A minibinder for ketoisovalerate oxidoreductase

The target is ketoisovalerate oxidoreductase from the Patescibacteria group, possibly one domain of it: MKIIFAGEGGQGVQVIAEILAKAAFWDGQPSLYIPNFGVEQRGGVSLAFVVIDQTPIAYPKFEHADLAAIFSDRSYQRVKSHLDAKTKIILSPAMTKTIKGAIKLPAQDLPNRSWNILILGEINRQGKLVSTKNLIKAMEERFTRQYAKNPALQQINLKALNYA

The starting binder has 71 residues: SIEQIKRNAKDPRVKKRAEALLKVHEAAPEIQLFISAENLEKMTKSEIRKLLESIQEAGGVEIPFKDEDFD

In silico complex, binder last:
Amino acid sequence: MKIIFAGEGGQGVQVIAEILAKAAFWDGQPSLYIPNFGVEQRGGVSLAFVVIDQTPIAYPKFEHADLAAIFSDRSYQRVKSHLDAKTKIILSPAMTKTIKGAIKLPAQDLPNRSWNILILGEINRQGKLVSTKNLIKAMEERFTRQYAKNPALQQINLKALNYA
Amino acid sequence: SIEQIKRNAKDPRVKKRAEALLKVHEAAPEIQLFISAENLEKMTKSEIRKLLESIQEAGGVEIPFKDEDFD
Repeated sequence: MKIIFAGEGGQGVQVIAEILAKAAFWDGQPSLYIPNFGVEQRGGVSLAFVVIDQTPIAYPKFEHADLAAIFSDRSYQRVKSHLDAKTKIILSPAMTKTIKGAIKLPAQDLPNRSWNILILGEINRQGKLVSTKNLIKAMEERFTRQYAKNPALQQINLKALNYA
Repeated sequence: SIEQIKRNAKDPRVKKRAEALLKVHEAAPEIQLFISAENLEKMTKSEIRKLLESIQEAGGVEIPFKDEDFD
């Protein structure tokens, strides 16, 4: 399974890619997390590539992604060449435009800071990628300090992750 | 971790594969590989080569490997 996360700096793209890769590993699947900030900080695009596989982890250039999580139109244009008709495209509530055949997630009653977790949950459900147990565990590990300072954040993120 | 696999592996083949992965990771430290000793043991020689090549291309590094490096 080849997953692209594409957005802007500050949208939490790298955080959810790392969480997914760690959860896959705890499920017993080898995984690869490839951040791509570019040496250029112009434009502020943030890309992350995740490979989850029981066989050799495939080619990081991603001729074709199985799933794509998109947070901005600009980042979509950057990764469009890696998407095809078979790619499941899921759009963050941050997305202002629609893409033909894509699923755009509504904001629900969730705060902007949890929209990355919302899309992580949907990417996982659409791809049947990793167990909910290990996804939650990886999220709790990543946010240990933040949850200690603000326990309410944990419940907000759990709601976002499991939003059906 | 890959470093722990290198230190603790009793199978010389697994140890060699861990060493190769560490060289690529040191050259491209932002790329994170999550793999177990059992995964490395079960992989074929061709699969290990493809993994290393994939990480090298993603990291923009060129570390020459030979087929015997994966035996």

The site comprises the target's strand from S31 to P35, a helix face bearing E18, A21, K22 and F25, and loop residues including P30 and Q54 to Y59. The binder lays its own short strand, Q32 to F34, alongside the target's. All structures and binding changes here come from computational modelling, with nothing measured. Replacements are always in the binder, and each trial is compared with the reference, the best design so far.

Binder E30, I55 and A58 rest on target P35, L32 and I34, respectively. Say we engineer in E30→D/I55→V/A58→L: is the prediction a gain, a loss or no real change in binding? No real change, so the starting design remains the reference. The pose shifts: D30 only grazes the target, V55 moves to target I34, and L58 reaches target I34, F49 and F62 and hydrogen-bonds through backbone to N36. Gains and losses may cancel.

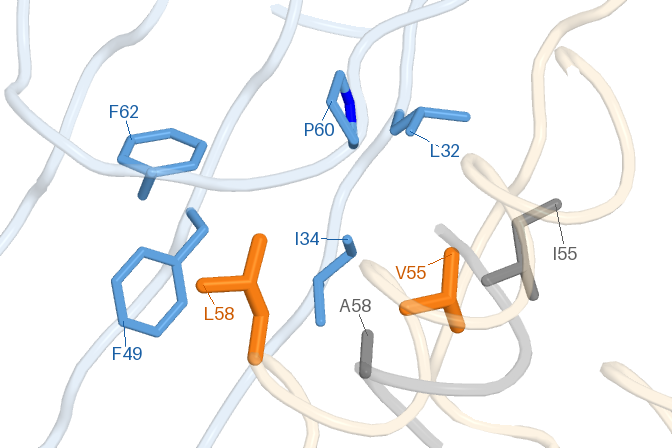
A58→L and I55→V near target L32, I34, F49 and F62, with old side chains gray, new ones orange and target residues blue. Dashes in these pictures mark polar contacts in a single prediction; some don't hold up in repeat predictions, and the text doesn't count them.

Binder L33, I35 and E47 lie against target L32, P30 and P56. Is the L33→F/I35→T/E47→A variant predicted to lose affinity? Yes, and it is dropped. F33 still meets target L32, but T35 hardly reaches P30 and A47 has no steady partner. Thinner cover over the two nonpolar proline rings may be the cost.

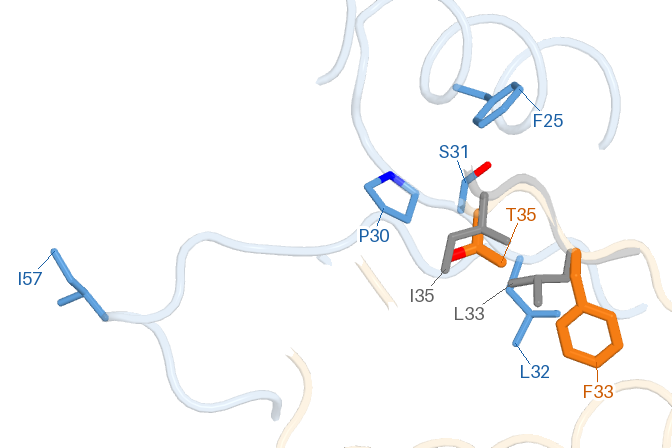
L33→F and I35→T near target F25, P30 and L32.

Binder E30 touches target P35, I31 touches L32 and I34, and Q32 pairs its backbone with Y33. Does E30→Q/I31→K/Q32→R leave predicted binding better or worse than the reference? Far worse, and the reference stands. No reliable pose emerges, so contacts cannot explain it, though a charged lysine would plausibly sit poorly on the target's leucine and isoleucine.

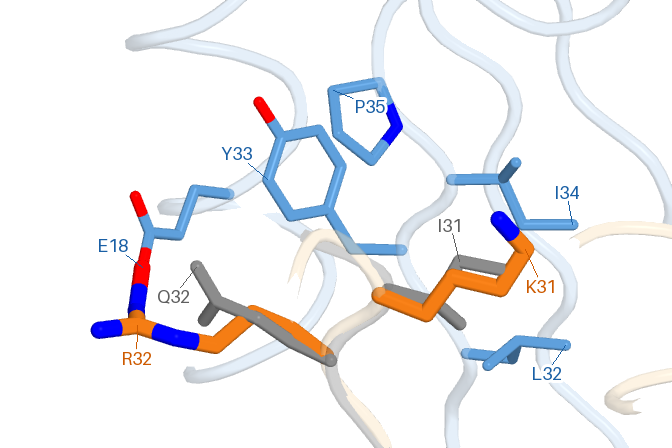
Q32→R and I31→K near target E18, L32, Y33 and I34.

Binder I31 and L33 both press on target L32, with E30 on target P35. Would E30→L/I31→L/L33→N disrupt modelled binding? Yes, severely, and the variant is discarded. The model cannot place it with confidence. One possible cause is polar asparagine facing a hydrophobic partner.

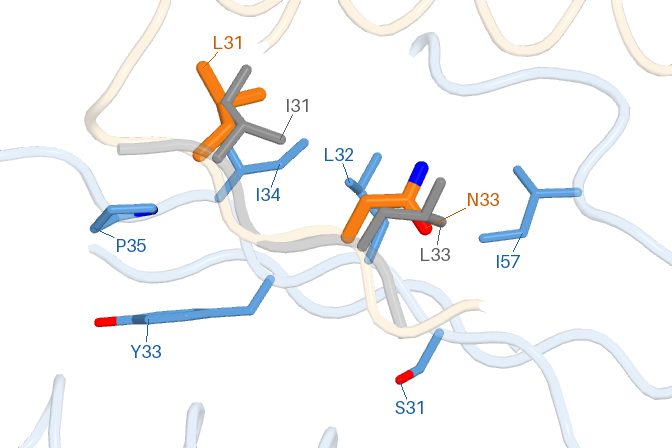
I31→L and L33→N near target L32, I34 and I57.

Binder L33, M43 and L51 contact target L32, P56 and I57. Does the L33→Y/M43→R/L51→Q variant gain or lose predicted affinity? It loses a great deal and is set aside. There is no dependable pose to inspect, but every replacement brings a polar group to a nonpolar contact, which may be too costly.

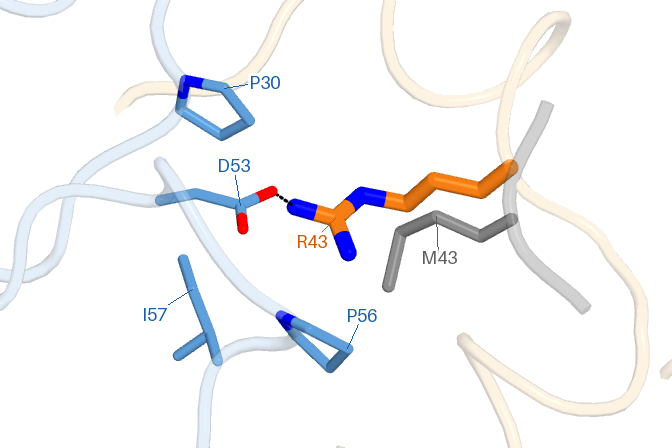
M43→R near target P30, D53, P56 and I57.

Binder N39 sits on target P30, while binder H25 and K50 have no steady target contact. Does H25→L/N39→H/K50→E weaken the predicted interaction? No, it tightens, and this variant becomes the reference. H39 stays on target P30, L25 and E50 make no lasting contact, and binder I55 leaves target L32. A histidine ring may cover proline better, or the other replacements may steady the binder's helices; the contacts do not settle it.

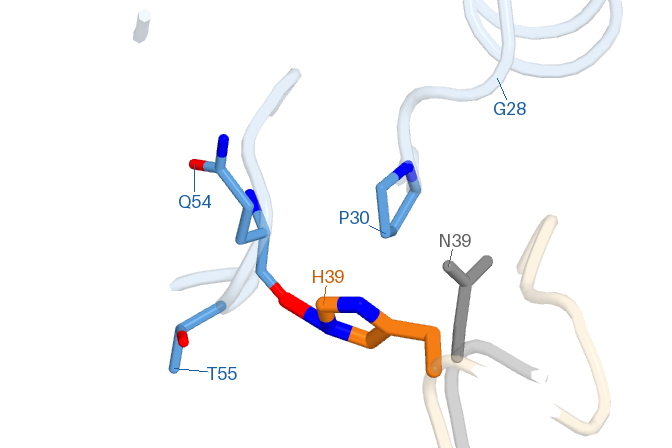
N39→H near target G28, P30, Q54 and T55.

In this reference, binder L51 has no steady partner, E57 brushes target P60, and A58 rests on target I34. With L51→E/E57→K/A58→V, should we expect a gain, a loss or no real change? A large predicted loss, so nothing is kept. E51 hydrogen-bonds to the backbone of target I57, but V58 moves to target P60, K57 loses touch, and binder E30 leaves target P35. The new bond apparently cannot pay for a rearranged interface.

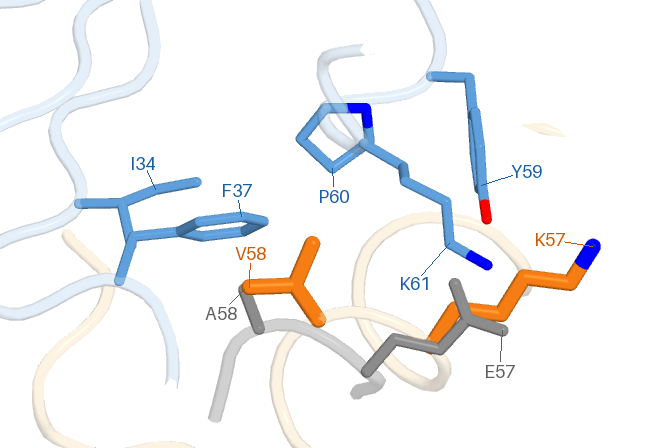
A58→V and E57→K near target I34, Y59, P60 and K61.

Binder Q4, N8 and Q56 all lack steady contact with the target. Does Q4→M/N8→L/Q56→M lose affinity in the model? No, it gains, and the new reference carries these along with H25→L/N39→H/K50→E. M4 now lies against target F25, and binder I55 returns to target L32; L8 and M56 find no steady partner. Flexible, nonpolar methionine suits an aromatic ring, although its share of the gain is not isolated.

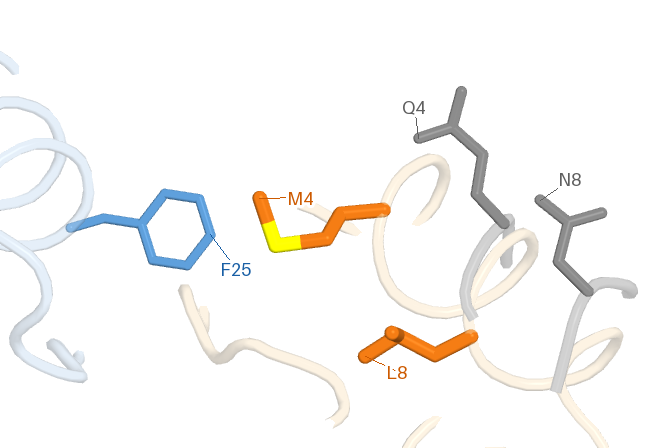
Q4→M and N8→L near target F25, with the old binder laid onto the new pose.

Binder L33 and I35 cover target L32 and P30, while E57 has no steady contact. Is L33→T/I35→V/E57→D predicted to bind better or worse? Worse, and the reference holds. T33 and V35 only skim their partners, and D57 remains free. Binder Q32 gains a hydrogen bond to target E18, which seems not to offset the looser fit of shorter side chains.

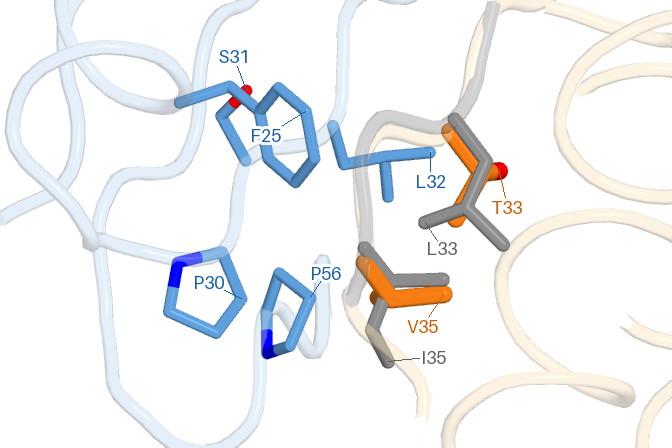
I35→V and L33→T near target F25, P30 and L32.

Binder E30, I35 and I55 meet target P35, P30 and L32. Would E30→G/I35→F/I55→L be expected to disrupt binding? Yes, predicted binding falls, and the variant is dropped. G30 scarcely touches the target, while F35 spans target P30 and P56 and L55 keeps L32. Glycine may loosen the lead-in to the binder's strand, or the ring may fit less well than isoleucine despite its reach.

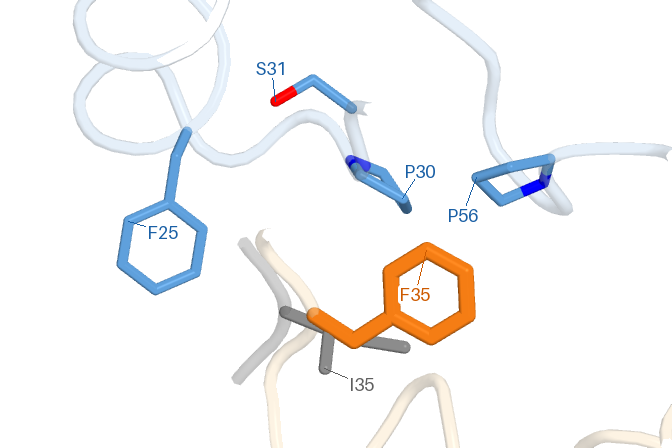
I35→F near target F25, P30 and P56.

Binder E30 touches target P35 and Q32 pairs with Y33; binder F34 lies on target A21, K22 and F25 and pairs its backbone with S31. Does E30→D/Q32→M/F34→L gain or lose predicted affinity? Neither, so the reference is unchanged. D30 keeps target P35, M32 adds E18 and K22, and L34 gives up A21. Both strand positions keep their backbone hydrogen bonds, which may matter more than their side chains.

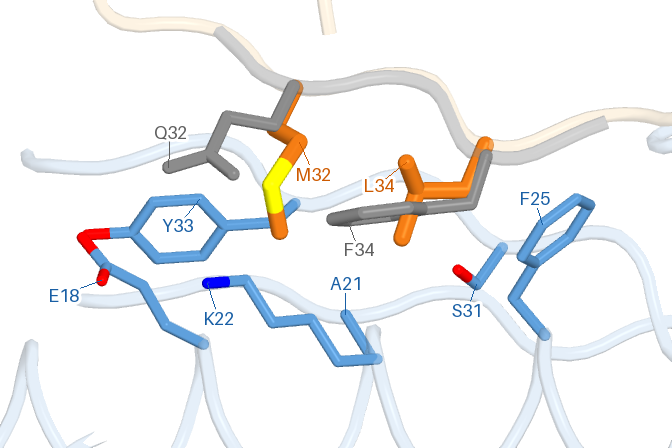
F34→L and Q32→M near target E18, A21, K22, F25 and Y33.

Binder I31, Q32 and L33 run along target I34, Y33 and L32. Does I31→M/Q32→M/L33→K weaken the modelled interaction? Yes, greatly, and it is not adopted. No trustworthy pose is found. Since M32 was tolerated in the previous trial, suspicion falls on positions 31 and 33, especially a lysine charge against target L32.

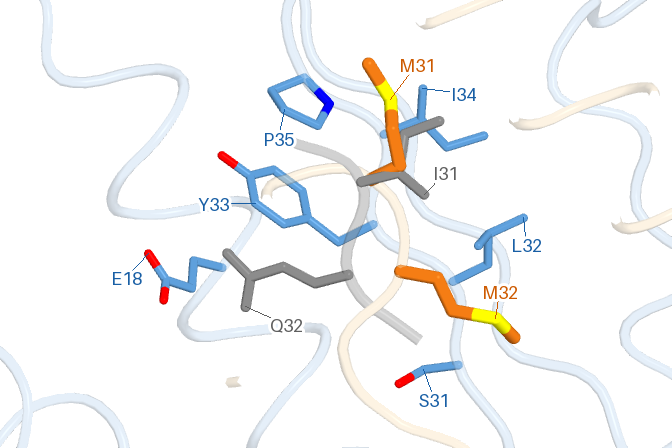
Q32→M and I31→M near target E18, L32, Y33 and I34.

Binder Q32 pairs with target Y33, L33 touches target L32, and I35 touches target P30. Say we introduce Q32→N/L33→V/I35→L: gain, loss or no real change? A large predicted loss, leaving the reference in place. N32 and V33 keep their partners, while L35 only grazes target F25 and P30. These modest changes do not fully explain the drop, but isoleucine's shape may matter as well as its hydrophobicity.

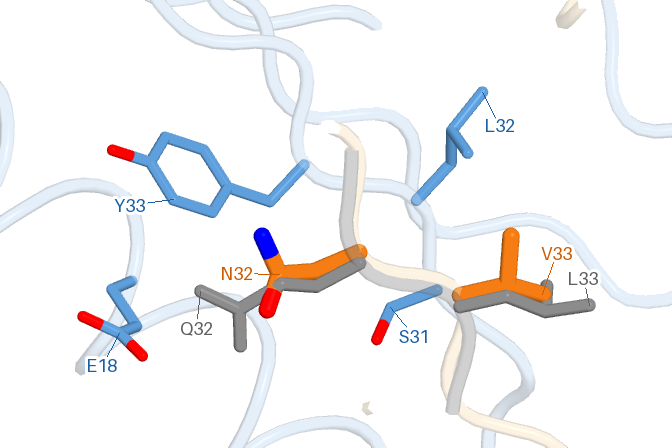
Q32→N and L33→V near target S31, L32 and Y33.

Binder F34 covers the target's helix face, I35 sits on target P30, and S54 brushes target I57 to Y59. Is F34→N/I35→S/S54→E predicted to lose affinity? Yes, heavily, and it is discarded. N34 keeps target F25 and adds a hydrogen bond to S31 but loses A21 and K22; S35 hardly reaches P30, and E54 meets target P60 and K61. Small polar side chains probably leave too much nonpolar surface uncovered.

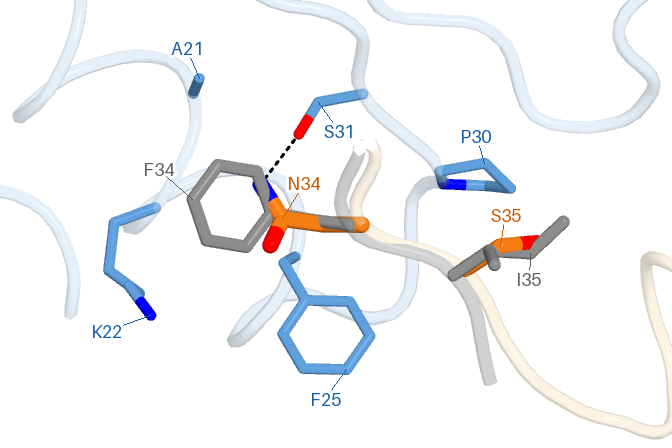
F34→N and I35→S near target A21, K22, F25, P30 and S31.

Binder I31 touches target I34 and I55 touches L32; binder H39 lies on target P30 and, in this reference, hydrogen-bonds to Q54. Does I31→V/H39→P/I55→L leave predicted binding better or worse? Worse, so the reference stays. L55 keeps its partner, but V31 makes only glancing contact and P39 loses target Q54. Proline cannot donate a hydrogen bond and may also strain the binder's helix.

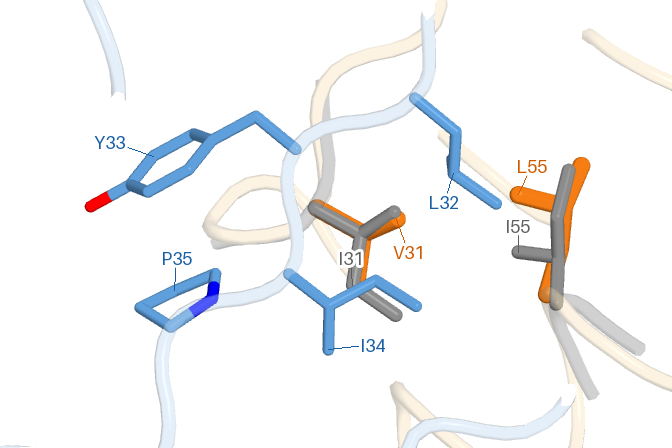
I31→V and I55→L near target L32, Y33, I34 and P35.

Binder F34 rests on target A21, K22 and F25, M43 has no steady partner, and E50 grazes target I57. Would F34→K/M43→Y/E50→K disrupt modelled binding? No, it looks undisturbed, and the reference is retained. K34 keeps target K22, F25 and the backbone pairing with S31, while Y43 meets target T55 and K50 meets P56. Lysine's long hydrocarbon stem may partly substitute for the ring, with the added loop contacts perhaps making up the rest.

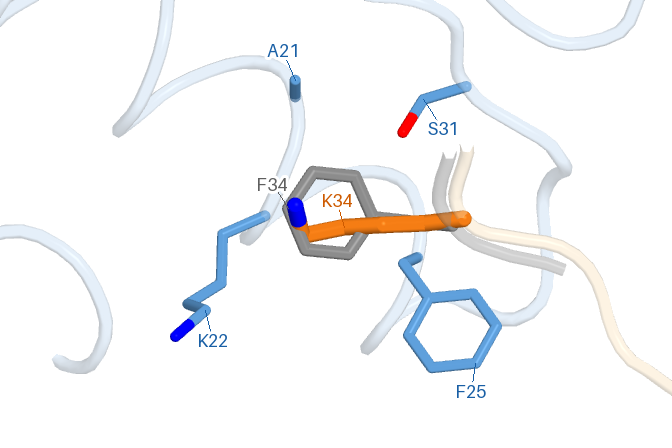
F34→K near target A21, K22, F25 and S31.

The best design overall carries Q4→M/N8→L/H25→L/N39→H/K50→E/Q56→M. It has a confidently modelled interface and is predicted to bind far better than the start: SIEMIKRLAKDPRVKKRAEALLKVLEAAPEIQLFISAEHLEKMTKSEIRELLESIMEAGGVEIPFKDEDFD

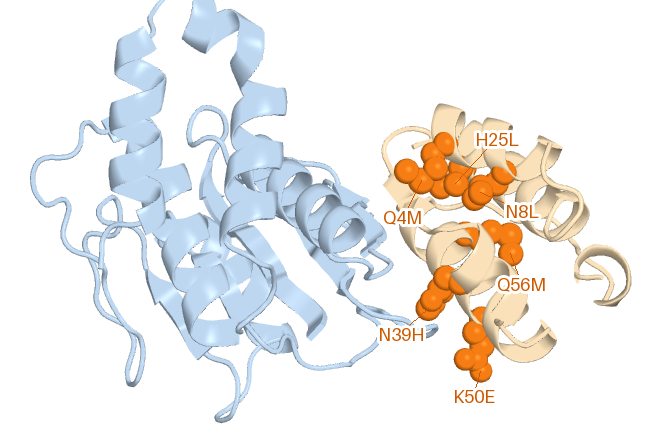
The final complex, with the target pale blue, the binder pale orange and side chains that differ from the start as orange spheres.

The predictions favor a binder strand whose positions 32 and 34 pair through their backbones with target Y33 and S31. Around that pairing they favor isoleucine at binder 31 against target I34, leucine at 33 against L32, and isoleucine at 35 against P30. Every variant altering one of these fared worse, even with similar side chains, though always alongside other replacements.

Other binder positions appear more forgiving: glutamate or aspartate at 30, glutamine or methionine at 32, and phenylalanine, leucine or lysine at 34, where a sizable hydrocarbon portion can cover target F25. At the edges, the favored design places M4 on target F25, H39 on P30 and Q54, I55 on L32 and A58 on I34. The predictions argue against charged or small polar side chains at 31, 33 and 35, and against trading close nonpolar packing for an extra hydrogen bond.